# Shaping an antibody Fv against a YjbQ family protein

The target is a YjbQ family protein from Thermoprotei, possibly a single domain of it. The binder is an antibody Fv, with residues numbered sequentially along each chain rather than by an antibody scheme. Nothing here is measured: the structures are predicted, and each change is judged by how a model rates the resulting interface.

Target sequence: MPLGLRLARLTLDSPGYTAEDLTPAVLGLIRRQRLTNGVVTLYAASPGTAVVLIEYEPELLKDLEELIASLGGRSPVVSEALLGKEASAPVVRGSLETGRFKNFVFIDLSRSPGEKEVVAVLEGVFEGG

Starting design: VH: QVQLVQSGAEVKKPGSSVKVSCKASGGFSFFGRGIISWVRQAPGQGLEWMGGIFPRAGYTNYAQKFQGRVTITADESTSTAYMELSSLRSEDTAVYYCARVKLLNYFDVWGQGTTVTVSS VL: DIQMTQSPSSVSTSVGDRVTITCRASQDTDYPVAWYQQKPGKAPKLLIYDVFTLYSGVPSRFSGSGSGTDFTLTISTLQPEDFATYYCQQKSSSRGTFGGGTKVDIK

This is the structural model for those sequences.
């Protein structure tokens, strides 16, 4: 079966300095595009933003924030480089294989309210059409 | 998992103010998971957004119609948001909802609503 | 501000029917649209966000479509529990412009 590639854009209205679990939106994209087997990649396209695979849990997110502050020296450029601009997970039989207790988490380290963009790249086998 | 529980119904006189609370189970997260907006619904009418708060970003946003009359605050230690509407009029009789805002601009969790009746 | 005009304001229909509700924005803002269901005396419930995306636990008979200024909620095969009022919503300068609502009633 030939492999396909599809792109989607998520436009987020961020107040700055926030985090949000994007896993529900990613599952919605997989379902809508009918990706059955392959890979989904999220890329945080806006400055000062990142996407990571982590448990979406308040105490863990607090620990992450403290770690970023200690390592990145409050620089958004350094901190987003440390966190990473992209994350990927396999899709198997239409289900997301992110690992145990892992979510696609968008992180905005900027203090700039406004539109932020995450690009989703879906690669693999798409059912029908 | 996240639930929003609001304070009870209120009966108010014109010219007074009302303060409605909204307590979140699971709390406000450190990265702003407790982003709360307020939406009201007058009897037989549609939904009307009033304003919202992002405590960690220090950001509060109000609908222009309510600017100057509404104050939205949050207490992270109690996981509670508040909406205060002043200079009440009979037109402010409505059910007031709090709701959690997601960055894709939708409200995924709603409180049960608080009926505010303004009568002379 | 952006205004959302919802039509029809009501529809009388039967179980098993296909129901289509439209929402028109006064301007093309490229902002996502969400749809909510509300039953009497209850808070609204999210059905669809980002124009197309079904919220968790929402039945597949609900679908969203549209672009630009025109957006549609479709219920492919109406069930008894679907009699309710439906609202569209789009971000605007005021962060939450709702349509006027569409009441779906039993015929």
């Amino acid at each position: 079966m030939p492999l396909g590639l599809r792109l989607a854009r998520l436009t987020l209205d961020s107040p700055g300095y926030t985090a949000e679990d994007l896993t529900p939106a990613v599952l919605g994209l997989i379902r809508r595009q009918r990706l059955t087997n392959g890979v989904v990649t999220l890329y945080a396209a806006s400055p000062g933003t990142a996407v990571v695979l982590i448990e979406y849990e308040p105490e863990l997110l607090k620990d992450l924030e403290e770690l970023i502050a200690s390592l990145g020296g409050r620089s958004p450029v350094v901190s987003e480089a440390l966190l990473g601009k992209e994350a990927s997970a396999p899709v198997v039989r239409g289900s997301l294989e992110t690992g145990r207790f892992k979510n696609f988490v968008f992180i905005d380290l900027s203090r700039s309210p406004g539109e932020k963009e995450v690009v989703a790249v879906l690669e693999g086998v798409f059912e029908g059409g | 998992q996240v639930q929003l529980v609001q304070s009870g119904a209120e009966v108010k006189k014109p010219g007074s103010s009302v303060k409605v609370s909204c307590k979140a189970s699971g709390g406000f997260s450190f990265f702003g998971r407790g982003i709360i907006s307020w939406v009201r619904q007058a009897p037989g009418q549609g939904l009307e957004w009033m304003g919202g708060i992002f405590p960690r970003a220090g950001y509060t946003n109000y609908a222009q119609k309510f600017q100057g009359r509404v104050t939205i605050t949050a207490d992270e230690s109690t996981s509670t948001a508040y909406m205060e509407l002043s200079s009440l009029r009979s037109e402010d009789t409505a059910v007031y909802y709090c709701a959690r805002v997601k960055l894709l601009n939708y409200f995924d969790v709603w409180g049960q609503g608080t009926t505010v009746t303004v009568s002379s | 501000d952006i205004q959302m005009t919802q039509s029809p304001s009501s529809v009388s229909t039967s179980v098993g029917d296909r129901v289509t509700i439209t929402c028109r924005a006064s301007q093309d803002t490229d902002y996502p649209v969400a749809w909510y269901q509300q039953k009497p005396g209850k808070a609204p419930k999210l059905l669809i966000y980002d124009v197309f995306t079904l919220y968790s636990g929402v039945p597949s008979r609900f679908s969203g479509s549209g672009s630009g200024t025109d957006f549609t909620l479709t219920i492919s095969t109406l069930q008894p529990e679907d009699f309710a009022t439906y609202y569209c919503q789009q971000k605007s300068s005021s962060r939450g412009t709702f349509g006027g609502g569409t009441k779906v009633d039993i015929k």

The starting design sits mainly on the target's strand-loop-strand segment from L12 to E20. In CDR-H3, heavy-chain L103 lies against target L12, S14, T18, E20 and F106, and its backbone hydrogen-bonds to D13 and E20. Beside it, heavy-chain K102 forms a salt bridge with target E20.

Heavy-chain F31 in CDR-H1 covers target T18, A19, L61, E65 and I107. In CDR-H2, heavy-chain F54 and Y59 meet target P15, while R56 pairs with the target's helical E65. Light-chain Y31 hydrogen-bonds to target E115, and light-chain F52 rests against target R32.

Each trial starts from the current lead, the best design so far, and is compared with it.

## Trial 1: light-chain K91N

Light-chain K91N, in CDR-L3, scores far below the starting design. The lysine only grazes target D13, yet with asparagine the model cannot place the binder reliably. Losing a positive charge near that aspartate may matter, though so faint a contact hardly explains the size of the drop.

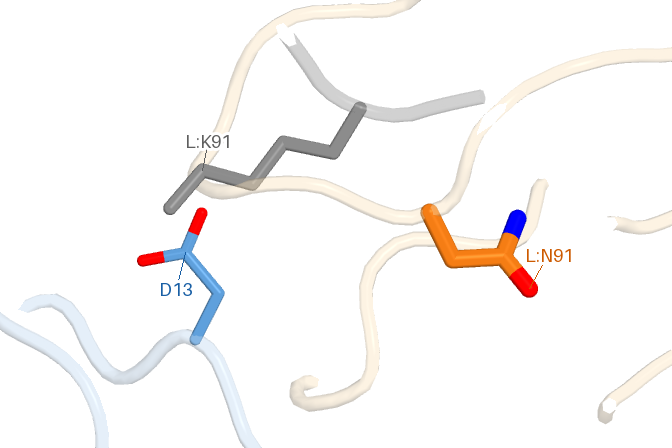
Light-chain K91N near target D13, with the variant laid onto the earlier pose; the old side chain is gray, the new one orange and target residues blue. Throughout, dashed lines are the polar contacts of just the one model drawn; some don't hold up in repeat predictions, and the text doesn't count them.

## Trial 2: heavy-chain R33K and I35R

Together, heavy-chain R33K and I35R score far below the current lead. Neither original CDR-H1 residue touches the target consistently, and the variant has no dependable pose. The first replacement keeps its charge, while the second puts a long, charged side chain in place of a hydrophobic one. That could disturb the loop's support, but the two effects cannot be separated.

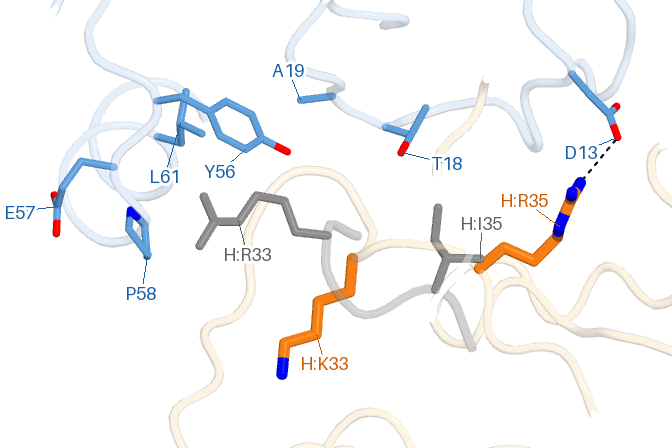
Heavy-chain R33K and I35R, with target D13, T18, A19, Y56, E57, P58 and L61.

## Trial 3: heavy-chain L104W

With L104W in CDR-H3, the design scores far below the current lead. The leucine makes a hydrophobic contact with target L12, whereas tryptophan leaves the binder's placement uncertain. A broad, rigid indole may not fit where leucine does.

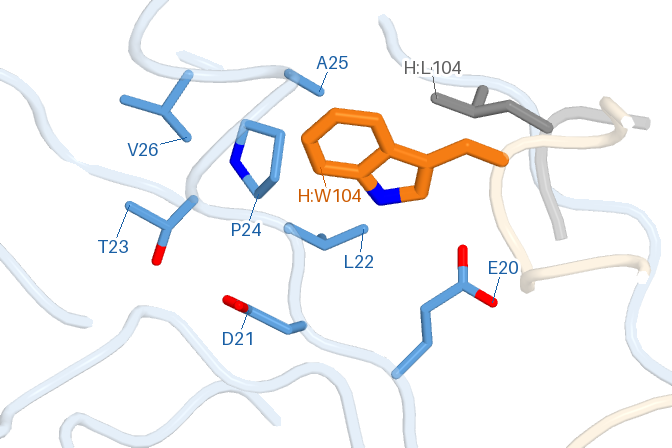
Heavy-chain L104W, laid onto the earlier pose, beside target E20 through V26.

## Trial 4: heavy-chain F54Y

The CDR-H2 replacement F54Y scores above the starting design and becomes the current lead. Both rings lie against target P15, a suitable pairing because aromatic faces stack well on proline. Tyrosine adds a hydroxyl that could suit the polar backbone of this target loop, but no new hydrogen bond appears here to explain the gain.

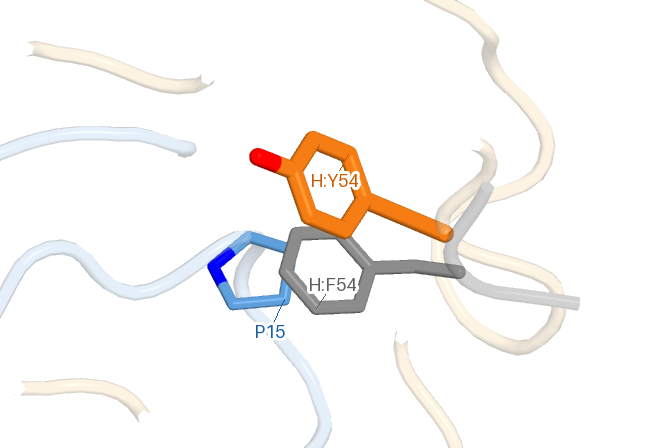
Heavy-chain F54Y beside target P15.

## Trial 5: heavy-chain L103P

Heavy-chain L103P scores far below the current lead. The leucine fills the space among target L12, S14, T18, E20 and F106 while its backbone bonds to D13 and E20. With proline, no reliable complex emerges. Proline has less reach, restricts the backbone and lacks an amide hydrogen, so it plausibly harms both packing and hydrogen bonding.

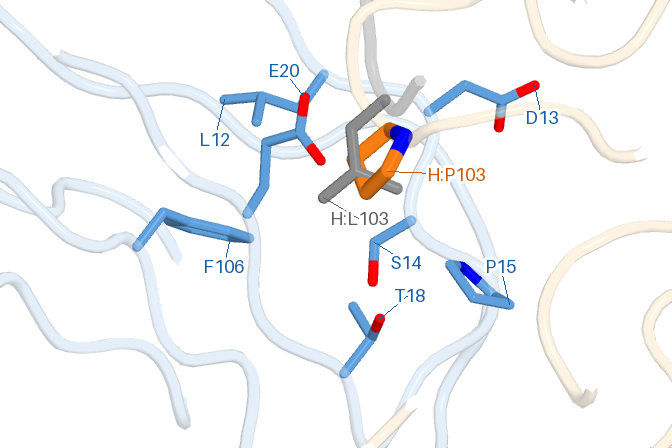
Heavy-chain L103P among target L12, D13, S14, P15, T18, E20 and F106.

## Trial 6: light-chain Y49M

In the light-chain framework, Y49M scores below the current lead. Tyrosine brushes the target's helical P24 and A25, while methionine brushes only P24, and the pose shifts. Light-chain D50 gains a salt bridge with target R32 and light-chain F52 reaches target R31, but heavy-chain F31 loses a backbone hydrogen bond with target A19. The gains at the edge apparently do not repay the disturbance on the heavy-chain side.

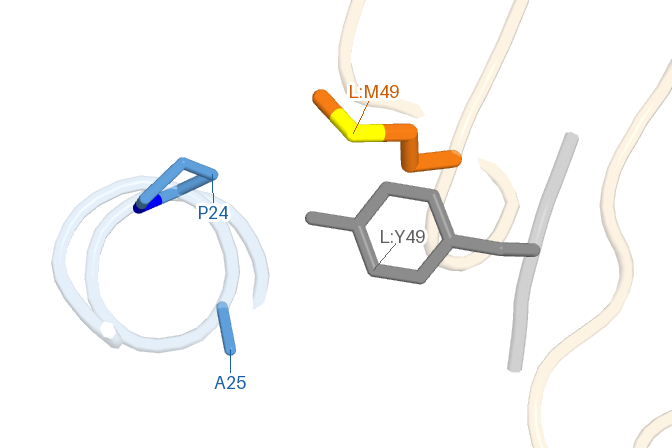
Light-chain Y49M near target P24 and A25.

## Trial 7: heavy-chain R33I and L103W

Combining heavy-chain R33I with L103W gives a design that scores far below the current lead. In the lead, heavy-chain R33 rests against target P58 and L103 holds its central site, but the variant finds no convincing pose. Crowding by tryptophan at the closely surrounded leucine position is a reasonable suspicion, although the isoleucine could also contribute.

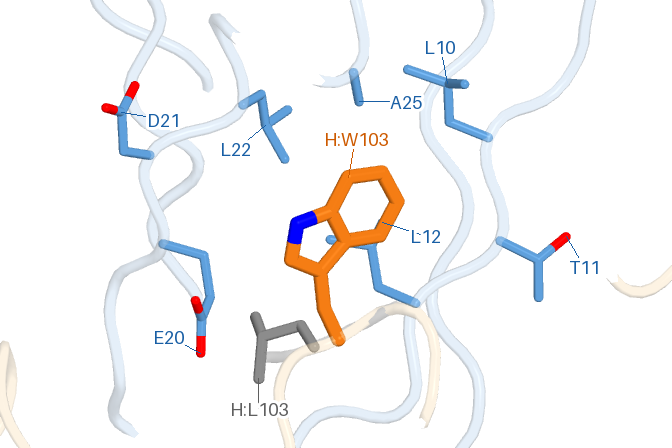
Heavy-chain L103W, with target L10, T11, L12, E20, D21, L22 and A25.

## Trial 8: heavy-chain R33S

Heavy-chain R33S scores above the current lead and is carried forward alongside F54Y. The arginine's contact with target P58 gives way to light touches between serine and target T18, A19 and Y56. Since these are faint, the benefit may come from removing bulk or charge, letting CDR-H1 settle against the target strand. The earlier lysine and isoleucine came with other replacements, so they do not test this idea.

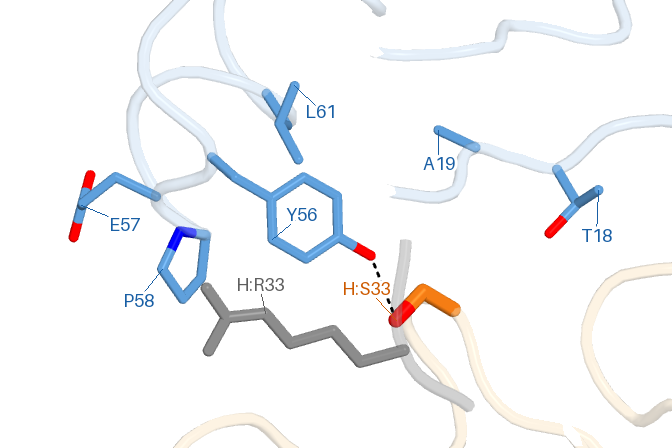
Heavy-chain R33S, with target T18, A19, Y56, E57, P58 and L61.

## Trial 9: heavy-chain F28L and S29F

The CDR-H1 pair F28L and S29F scores above the current lead, and both replacements are kept. Heavy-chain F28 only skims target P58, and neither S29 nor the two new side chains make a lasting target contact.

The changes show up elsewhere. Heavy-chain F31 gains contact with target I107, Y54 hydrogen-bonds to the backbone of target Y17, and L103 gains contact with target S14. Heavy-chain A57 loses its contact with target P15. Moving the aromatic ring along CDR-H1 may reshape the loop and seat its neighbors better, but neither replacement can be credited alone.

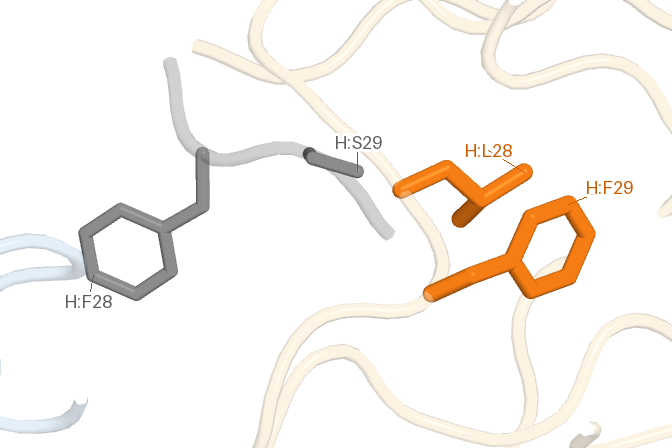
Heavy-chain F28L and S29F, with the old binder laid onto the new pose and no target residue close enough to draw.

## Trial 10: heavy-chain F30W and Y59I

Heavy-chain F30W in CDR-H1, paired with Y59I in CDR-H2, scores below the current lead. The phenylalanine's slight contact with target L61 disappears with tryptophan. Tyrosine spans target P15 and P113, whereas the shorter isoleucine reaches only P113, and heavy-chain L103 also loses P15. Poorer coverage of that proline is a plausible cause, though either replacement may be responsible.

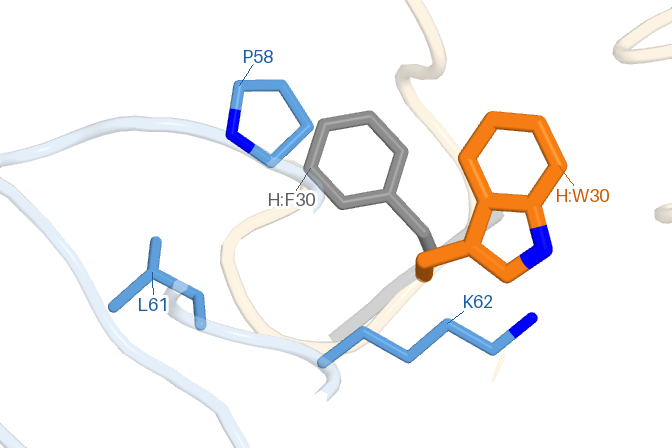
Heavy-chain F30W, with target P58, L61 and K62.

## Trial 11: heavy-chain N105Y

The CDR-H3 replacement N105Y scores far below the current lead. Asparagine lies against target D13. Tyrosine keeps that contact, adds target T11 and hydrogen-bonds to the D13 backbone, while heavy-chain F31 picks up target I68. However, heavy-chain L103 loses target S14, P15 and T18. The larger ring seems to win its own contacts by unseating a more valuable residue.

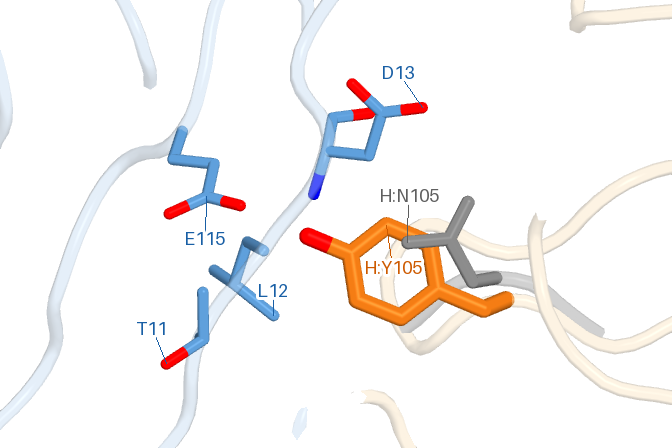
Heavy-chain N105Y beside target T11, L12, D13 and E115.

## Trial 12: heavy-chain L103P

Tried on the updated lead, heavy-chain L103P again scores far below it. This time a pose shows what changes. Proline keeps target L12, E20 and the backbone bond with D13, but gives up S14, P15, T18 and F106. The backbone hydrogen bond to target E20 also goes, consistent with proline's missing amide hydrogen. Elsewhere, heavy-chain G32 loses its bond to target Y56, and a new contact between heavy-chain R56 and target Y17 appears to be poor compensation.

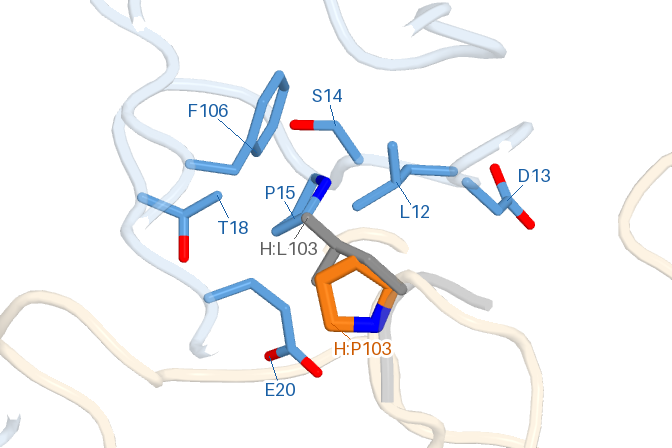
Heavy-chain L103P, with target L12 through P15, T18, E20 and F106.

## Trial 13: heavy-chain F31Y and light-chain Y49D

With heavy-chain F31Y and light-chain Y49D, the design scores far below the current lead. The new tyrosine meets the same target residues as phenylalanine: Y17, T18, A19, E65 and I107. The aspartate loses the faint contacts with target P24 and A25. Light-chain S94 gains a backbone hydrogen bond to target D13, while light-chain K91 loses D13 and heavy-chain Y59 loses target P15.

Burying a hydroxyl without a partner could be costly, as could adding negative charge near the target's acidic residues. The contacts do not settle which matters.

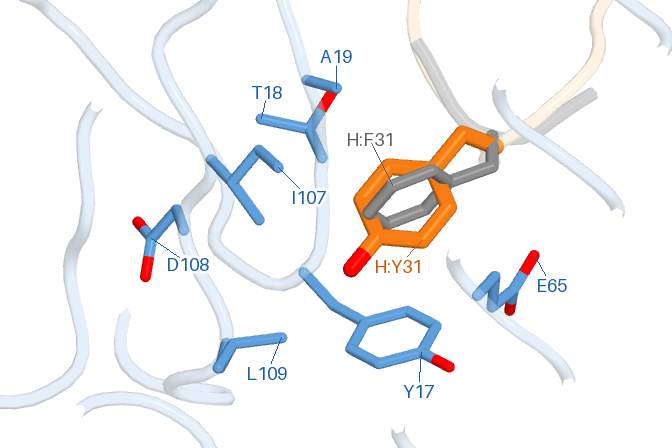
Heavy-chain F31Y among target Y17, T18, A19, E65, I107, D108 and L109.

## Trial 14: light-chain Y49N

Light-chain Y49N scores about level with the current lead, which stays in place. Like aspartate, asparagine loses touch with target P24 and A25, and light-chain S94 again replaces K91 as a partner of target D13. These shared changes are therefore unlikely to explain the previous drop, leaving F31Y, the aspartate's charge or both as suspects. The ring of light-chain Y49 appears dispensable, so methionine's penalty may instead reflect the shifted pose.

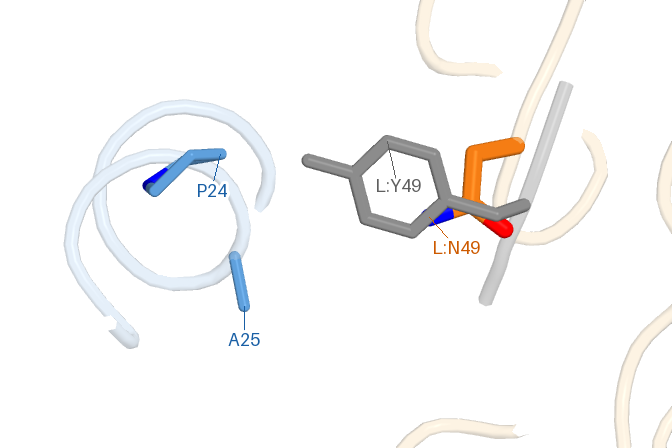
Light-chain Y49N near target P24 and A25.

## Trial 15: heavy-chain L104Y

Heavy-chain L104Y scores far below the current lead. Tyrosine extends leucine's contact with target L12 to include L10 and A25, and light-chain S94 gains a backbone hydrogen bond to target D13. These added contacts do not explain the drop. Taken with the tryptophan result, it suggests that a large aromatic side chain fits poorly here.

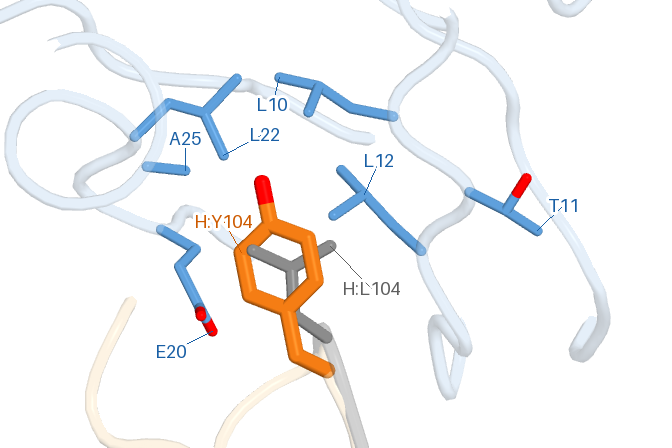
Heavy-chain L104Y, with target L10, T11, L12, E20, L22 and A25.

## The final design

The best design comes from trial 9 and carries heavy-chain F28L, S29F, R33S and F54Y, with the light chain unchanged. It scores far above the start and its interface is predicted with confidence, although real binding remains untested.

Final design: VH: QVQLVQSGAEVKKPGSSVKVSCKASGGLFFFGSGIISWVRQAPGQGLEWMGGIYPRAGYTNYAQKFQGRVTITADESTSTAYMELSSLRSEDTAVYYCARVKLLNYFDVWGQGTTVTVSS VL: DIQMTQSPSSVSTSVGDRVTITCRASQDTDYPVAWYQQKPGKAPKLLIYDVFTLYSGVPSRFSGSGSGTDFTLTISTLQPEDFATYYCQQKSSSRGTFGGGTKVDIK

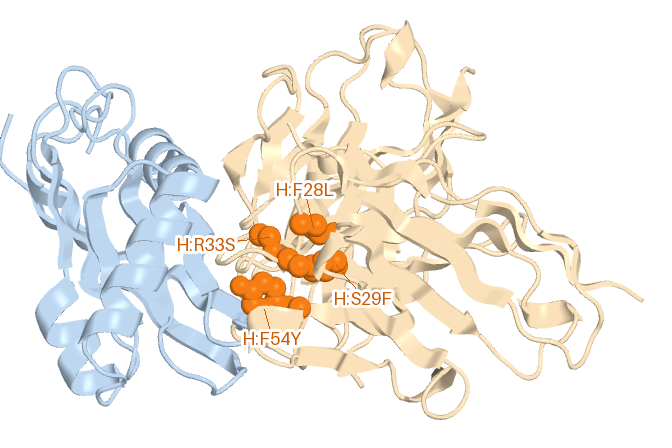
The whole final complex, with the target pale blue, the binder pale orange and side chains that differ from the start as orange spheres.

## What this target wants from a binder

The predictions favor an interface centered on target L12 through E20. Heavy-chain position 103 is best served by leucine, which fills a partly hydrophobic site while its backbone bonds to target D13 and E20. Its neighbors do best as they began, with leucine at heavy-chain 104 against target L12 and a compact asparagine at 105 against D13.

Around that core, the favored design uses aromatic rings. Heavy-chain F31 covers target Y17, T18, A19 and I107, while heavy-chain Y54 and Y59 meet target P15, with Y54 also hydrogen-bonding to T18 and the Y17 backbone. Positive side chains face acidic ones: heavy-chain R56 at target E65, heavy-chain K102 at E20 and light-chain K91 at D13. Of these, only K91 is tested, and it is preferred to asparagine. In CDR-H1, the predictions favor a small serine at heavy-chain 33 and the L28 and F29 pair, which seems to act indirectly.

They disfavor proline at heavy-chain 103, large aromatics at 104 and 105, and changes that draw L103 away from the target. Against this surface, extra contacts appear to be worth little unless the central residues stay well seated.